# Shaping a helical minibinder against a bacterial NAD(P)-binding protein

The starting design was a 63-residue minibinder that laid two helices against a bacterial NAD(P)-binding domain-containing protein.

Target sequence: MNIAIVGAGVLGSIFGSLFSNNGFQVTLIEVIEERVRLIDREGLWMQWPDGERTHSRIAITSDVGKVGVRDLVIVAVKGYHTRTAIENALPMIGEDTLVLSVQNGLGNLEIIAETVGPERVVGGITAHSGMPVSMNEVRYVGGLGPLLVIGPYDGVSRPGFEKMVRLFKDVSLDVQPTDDINSVIWKKLLAN

Starting binder: MLDIEDLNEEEMKMFRALITEMAESLPEFLEDTDPDDPEELEEFLDYLYFMYQVFVREVRRMR

The two are predicted to dock like this:
């Protein structure tokens, strides 16, 4: 499964490192050119809760046109950049592509669905967090509960979604599917 | 558009969470963007509008 991650901030770096370290092909999409150059040259460092530090050689670019169609596009930008990010990501979105938001807040899935169609959209919620150490290093703080709770935006489980869940579980990522991602989003928002 | 006077206690908690999320996003937007750029400002307002629509949809689903 090949993955593009739109946004190489804290969450994009966490998921980029986790997926890359578990054998997925990952490309980061980043608009901050200094970050692109640094990660392209030196890779991405992750500090883990057990005190270990890992290094990942991850593809990164600001030029979406060079990437091509992906199996999964993960949206990890701040919510107010979602429309621009997903519109620019269209060249990576093919007939079988899923778009997963790991963003905080409300409204992101609706913006994405308006652009790519609701059937391609998967909502993702994590309580796991991190802190930036530098432009190419993140300290993963961790969190209580699963790495991700994921569910189809429209509540309809399709073969593509089921395959994605199975592939994540096959590499021991703690990903929990739900048929009601909306309730999970609201529960997190209300918990503050 | 919902009538705020008609929100019950649970719906009011959701409304406050919505307002808190909107309020937390503003300083980040101002730091990360040029708010005088009409496209950036319009995108931010669109984001706030979609957040409100999600709240309205959830209240209607619960009733």

The binder's first helix ran from target Trp186 and Leu190 to Tyr80. Its second helix covered Leu106 and Ile111 and formed salt bridges with target Arg83 and Glu110.

All structures and binding effects here are computed from a model's assessment of the interface, not measured. Each mutant was built on the best design so far, called the template, and compared with it.

## Mutant 1: Y47L

Y47L ranked better and became the template. On the binder's second helix, Tyr47 had rested against target Gly79 and Tyr80. Leucine kept those contacts and also reached Gly107 and Ile111, suggesting that a branched aliphatic side chain fitted this patch well at this stage.

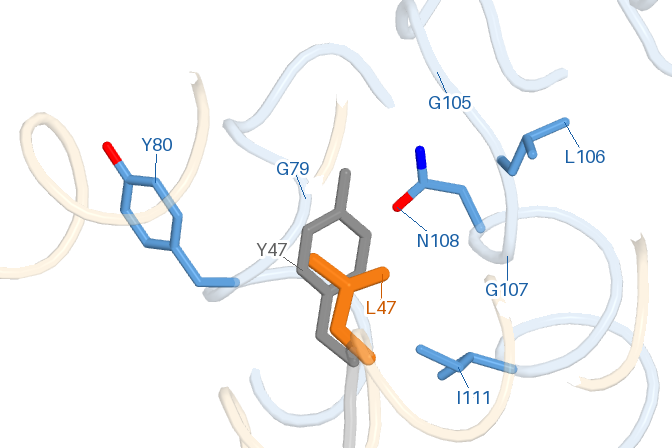
Y47L near target Gly79, Tyr80, Gly107 and Ile111, with the old side chain gray, the new one orange and target residues blue. The close-ups each come from a single predicted structure, whose polar contacts are dashed; the description keeps to bonds found in a majority of the models.

## Mutant 2: V54I

V54I was predicted to destabilize the complex greatly and was dropped. Binder Val54, on the second helix, had touched target Glu110 and Trp186. Isoleucine traded Trp186 for Leu106, while binder Leu47 lost target Ile111 and Phe50 lost Gly107. The extra carbon may have crowded the helix out of position.

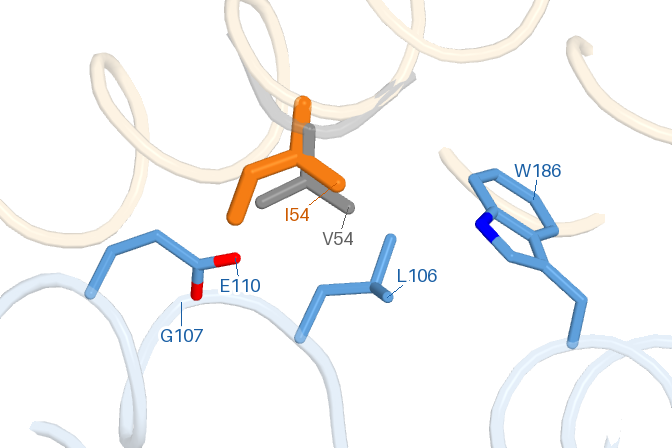
V54I among target Leu106, Gly107, Glu110 and Trp186.

## Mutant 3: F50Y

F50Y left the ranking essentially unchanged, so phenylalanine stayed. Both rings lay over target Gly107, Glu110 and Ile111. The new hydroxyl hydrogen-bonded to target Glu114, but such bonds compete with water and often add little.

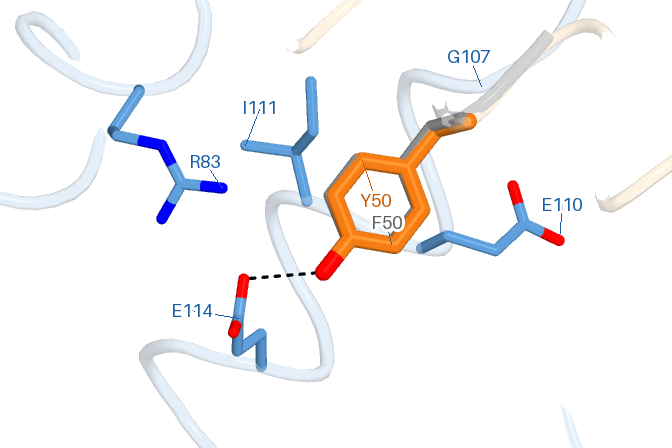
F50Y beside target Gly107, Glu110, Ile111 and Glu114.

## Mutant 4: D46E

The model saw no real difference with D46E, and the template stood. Either acid formed a salt bridge with target Arg83. The longer glutamate also approached target Glu114, a like charge that may have offset any benefit of greater reach.

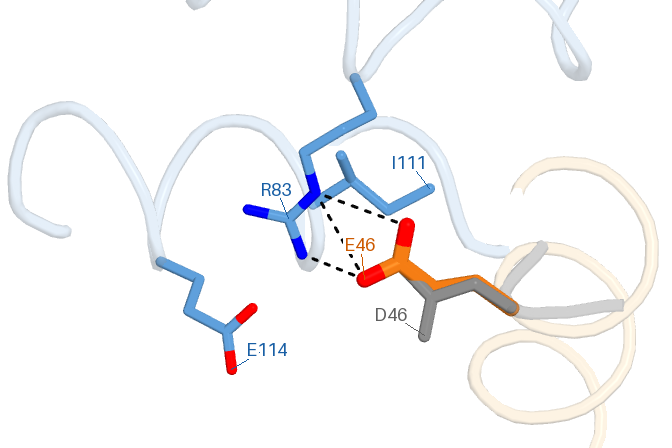
D46E near target Arg83, Ile111 and Glu114.

## Mutant 5: E40K

E40K ranked level with the template and was not kept. Binder Glu40 had no persistent target partner, and lysine only grazed target His81, which probably explains why reversing the charge mattered so little.

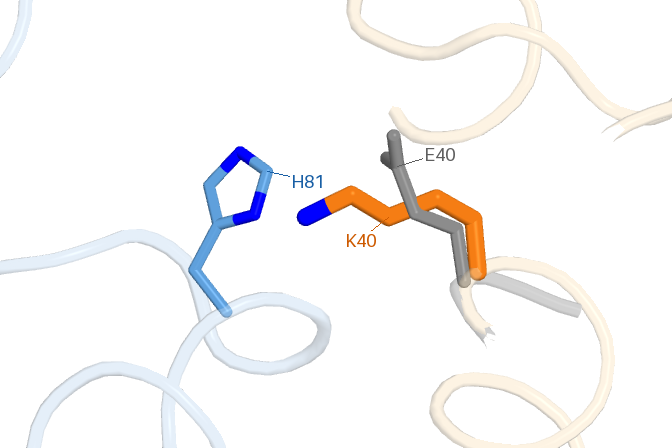
E40K next to target His81.

## Mutant 6: E43G

E43G was predicted to stabilize the complex and was carried forward. Binder Glu43 had touched target Tyr80 and His81 and hydrogen-bonded along Thr82 to Thr84, whereas glycine merely brushed Tyr80. Its neighbors moved in: Glu40 bonded to target His81 and Phe44 met Tyr80, although Leu47 lost Gly107 and Ile111. Confining a carboxylate here may have cost more than its hydrogen bonds repaid.

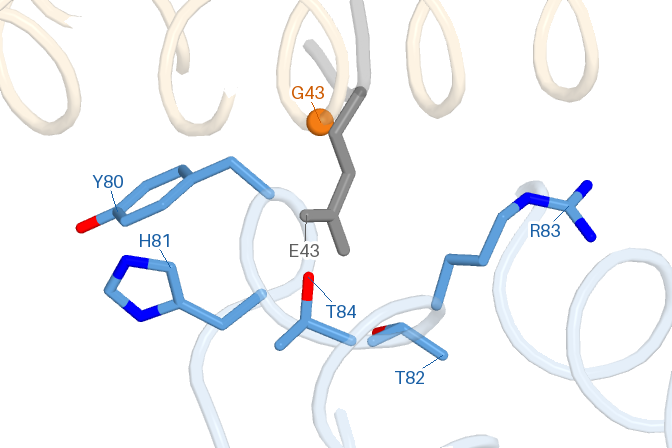
E43G facing the target stretch from Tyr80 to Thr84.

## Mutant 7: E58Q

With E58Q, binding was about as likely by the model, and glutamate was retained. Both residues, late in the second helix, hydrogen-bonded to target Asn182 and leaned against Trp186. The charge appeared dispensable.

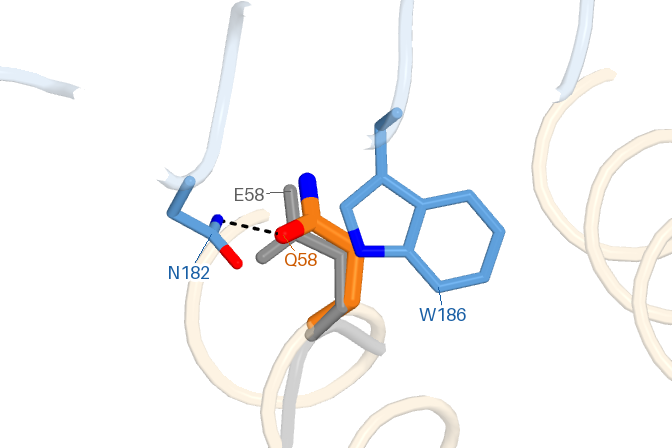
E58Q alongside target Asn182 and Trp186.

## Mutant 8: E21R and V54L

Together, E21R and V54L ranked far worse and were discarded. Binder Arg21, on the first helix, touched target Leu189 just as glutamate had. Leu54 exchanged target Trp186 for Leu106, echoing isoleucine. That points to excess bulk at 54, though the charge reversal could have contributed.

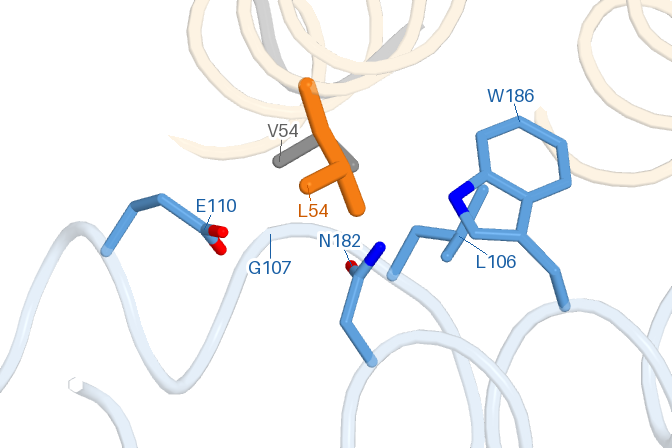
V54L surrounded by target Leu106, Glu110, Asn182 and Trp186.

## Mutant 9: L18A and E58Y

The model judged the L18A and E58Y mutant far less likely to bind, so the template remained. Binder Leu18 had only skimmed target Leu106, while Glu58 had engaged Asn182 and Trp186. The mutant could not be placed reliably, leaving no contacts to explain the loss. Weakened binder packing from alanine and crowding from tyrosine are both possible.

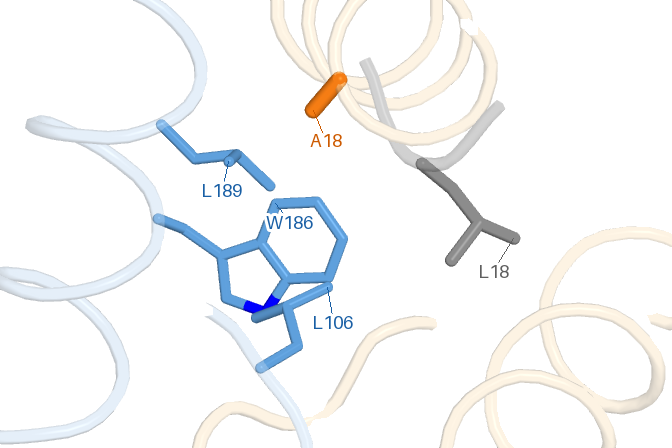
L18A, laid onto the template's pose, near target Leu106, Trp186 and Leu189.

## Mutant 10: M14F and F29L

M14F with F29L ranked worse, and neither first-helix replacement was adopted. Phe14 still met target Trp186 and Leu190, and Leu29 still met Tyr80. However, binder Thr33 and Phe44 lost Tyr80, and Glu40 lost its bond to His81. Despite new contacts elsewhere, that rearrangement may have been costly; which replacement caused it is unresolved.

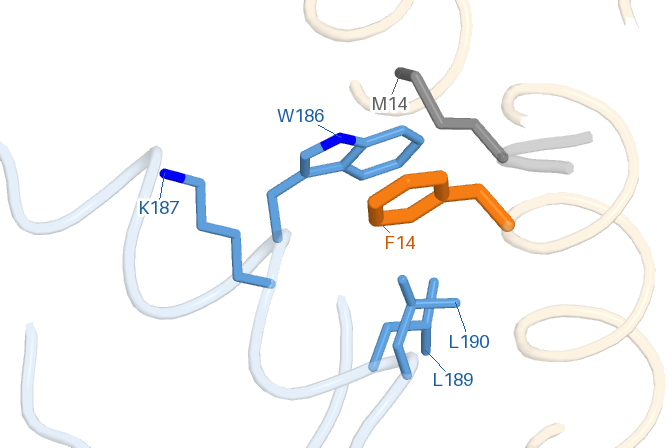
M14F beside target Trp186, Lys187, Leu189 and Leu190.

## Mutant 11: D46Y and V54A

Combining D46Y and V54A was predicted to stabilize the complex, and both entered the template. Tyr46 kept contact with target Arg83 and Ile111, while binder Glu42 took over the Arg83 salt bridge. Ala54 touched only target Glu110, and binder Arg57 gave up its Glu110 salt bridge and settled against Tyr153.

Since Ala54 also lacked the Trp186 contact, the earlier trouble at 54 looks more like crowding than loss of that contact. Neither replacement can take sole credit.

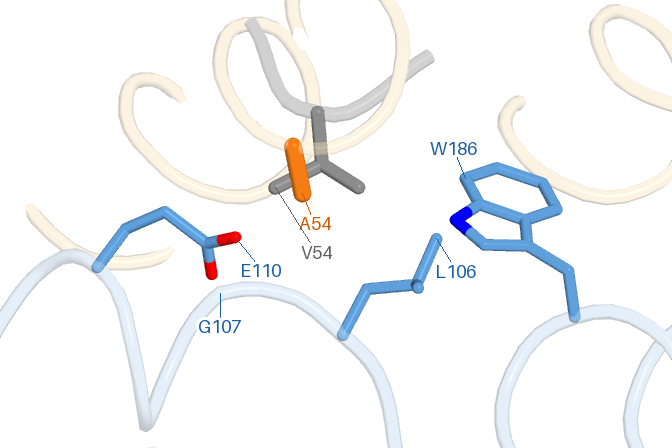
V54A near target Leu106, Gly107, Glu110 and Trp186.

## Mutant 12: M51F and E58Q

M51F plus E58Q made binding less likely by the model, and the pair was set aside. Binder Phe51 touched target Leu106 as methionine had, and Gln58 added a hydrogen bond to Ser183, but Ala54 lost Glu110. Because E58Q alone was neutral on an earlier template, the rigid ring at 51 is the likelier cause.

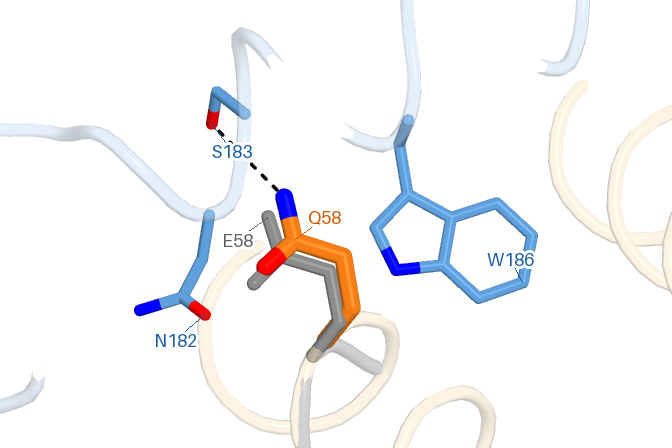
E58Q among target Asn182, Ser183 and Trp186.

## Mutant 13: F50H

F50H ranked about the same and did not displace the template. Histidine covered target Gly107, Glu110 and Ile111 and hydrogen-bonded to Glu114. Like tyrosine, it showed that the model tolerated a polar ring here.

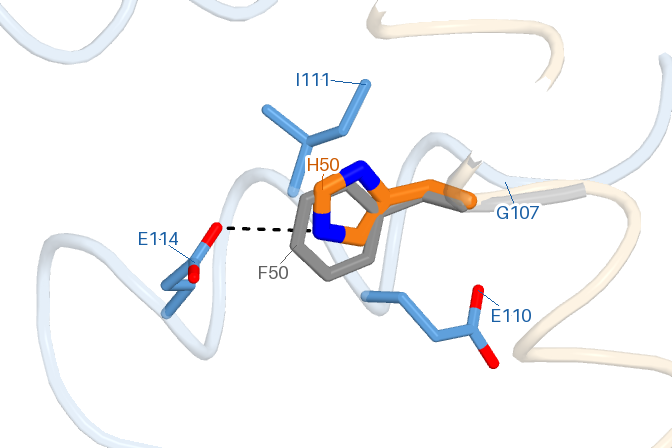
F50H over target Gly107, Glu110, Ile111 and Glu114.

## Mutant 14: F50L

A large destabilization was predicted for F50L, which was rejected. Leucine kept target Glu110 and Ile111 but missed Gly107 and Glu114. Binder Glu40, Glu42 and Phe44 also lost their holds on target His81, Arg83 and Tyr80. Glycine leaves backbone exposed, and short, branched leucine probably could not cover it as a ring did.

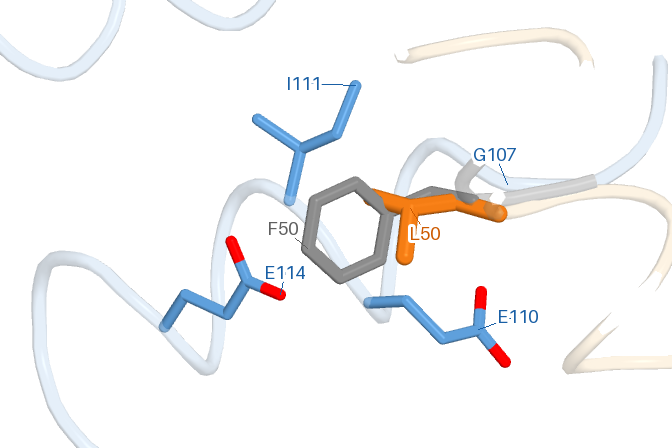
F50L facing target Gly107, Glu110, Ile111 and Glu114.

## Mutant 15: Y46D and F50M

Y46D with F50M made no appreciable difference to the ranking, so the template held. Asp46 reclaimed the salt bridge to target Arg83 from binder Glu42. Flexible Met50 matched phenylalanine's contacts, including target Gly107. Unless the two effects cancelled, reach mattered more than aromaticity at 50, and Tyr46 was not essential.

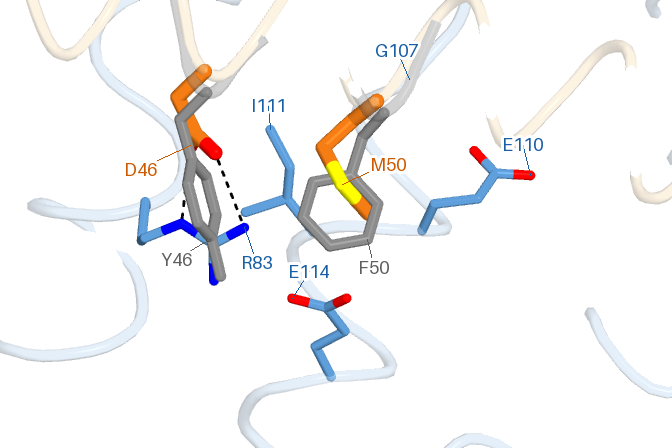
F50M and Y46D near target Arg83, Gly107, Ile111 and Glu114.

## Mutant 16: L47Y

The reversion L47Y was predicted to be neutral, and leucine was kept. Both residues now touched just target Gly79 and Tyr80. Leucine's earlier advantage may have depended on the extra reach it lost when E43G arrived.

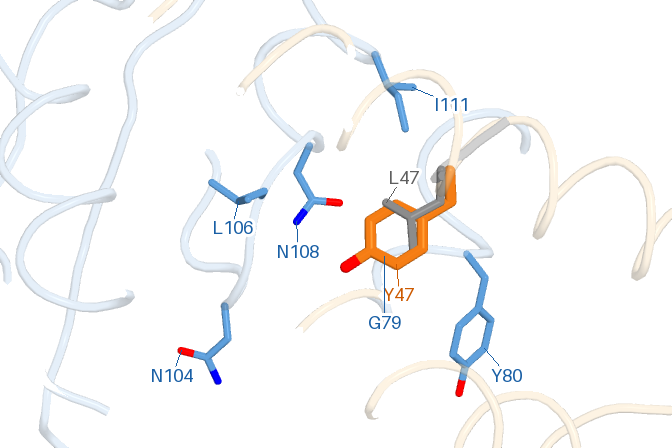
L47Y beside target Gly79, Tyr80, Leu106 and Ile111.

## Mutant 17: E28W and R61N

E28W and R61N together ranked worse and were left behind. Binder Glu28 had only glancing contact with target Lys78 and Tyr80, and tryptophan merely brushed Tyr80. Near the binder's C-terminus, neutral Asn61 lost arginine's salt bridge to target Asp180. That is a plausible cause, though it was not tested alone.

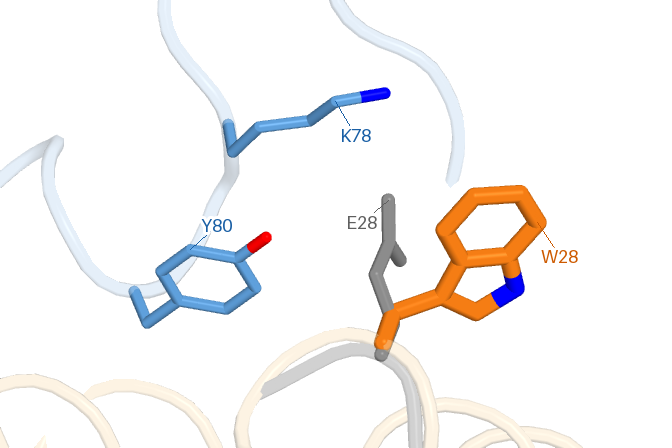
E28W next to target Lys78 and Tyr80.

## Mutant 18: E28D

Predicted stability hardly moved with E28D, and it was not adopted. Where binder Glu28 had lightly touched target Lys78 and Tyr80, Asp28 made a backbone hydrogen bond with Tyr80. Either acid seemed acceptable at this edge.

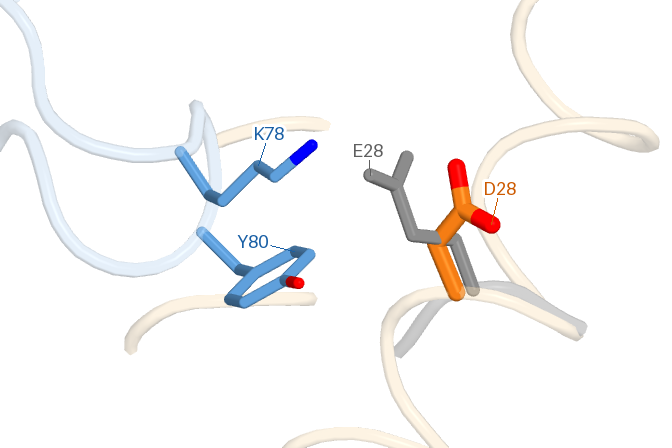
E28D near target Lys78 and Tyr80.

## What the predictions favor

The best design was mutant 11, carrying E43G, D46Y, Y47L and V54A. It ranked far better than the start, with a confidently modelled interface.

Final binder: MLDIEDLNEEEMKMFRALITEMAESLPEFLEDTDPDDPEELEGFLYLLYFMYQAFVREVRRMR

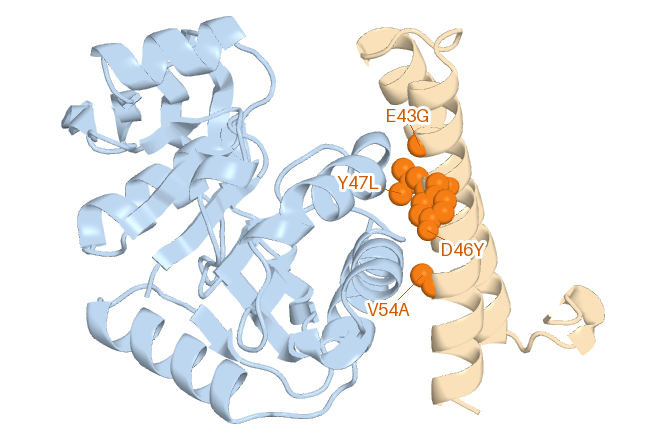
The final complex, with the target pale blue, the binder pale orange and side chains that differ from the start as orange spheres.

The predictions favor nonpolar cover for three target patches. Tyr80 was surrounded by binder Phe29, Phe44 and Leu47, where tyrosine eventually served equally well. Leu106 met binder Met51, and Trp186 met Met14 and Phe55. Between these patches, binder position 50 needed a ring or a long, flexible side chain spanning target Gly107 and Ile111.

Small residues were favored at binder positions 43 and 54: glycine at the first, and alanine or valine at the second. Around the rim, the model's best design placed an acid by target Arg83, Arg57 against target Tyr153, and Arg61 by target Asp180. Binder position 58 accepted glutamate or glutamine beside target Asn182.

The clearest things to avoid are isoleucine at 54 and leucine at 50. Leucine at 54, phenylalanine at 51 and removal of Arg61 are suspect, but only from paired replacements. Extra hydrogen bonds at the rim brought no predicted gain by themselves.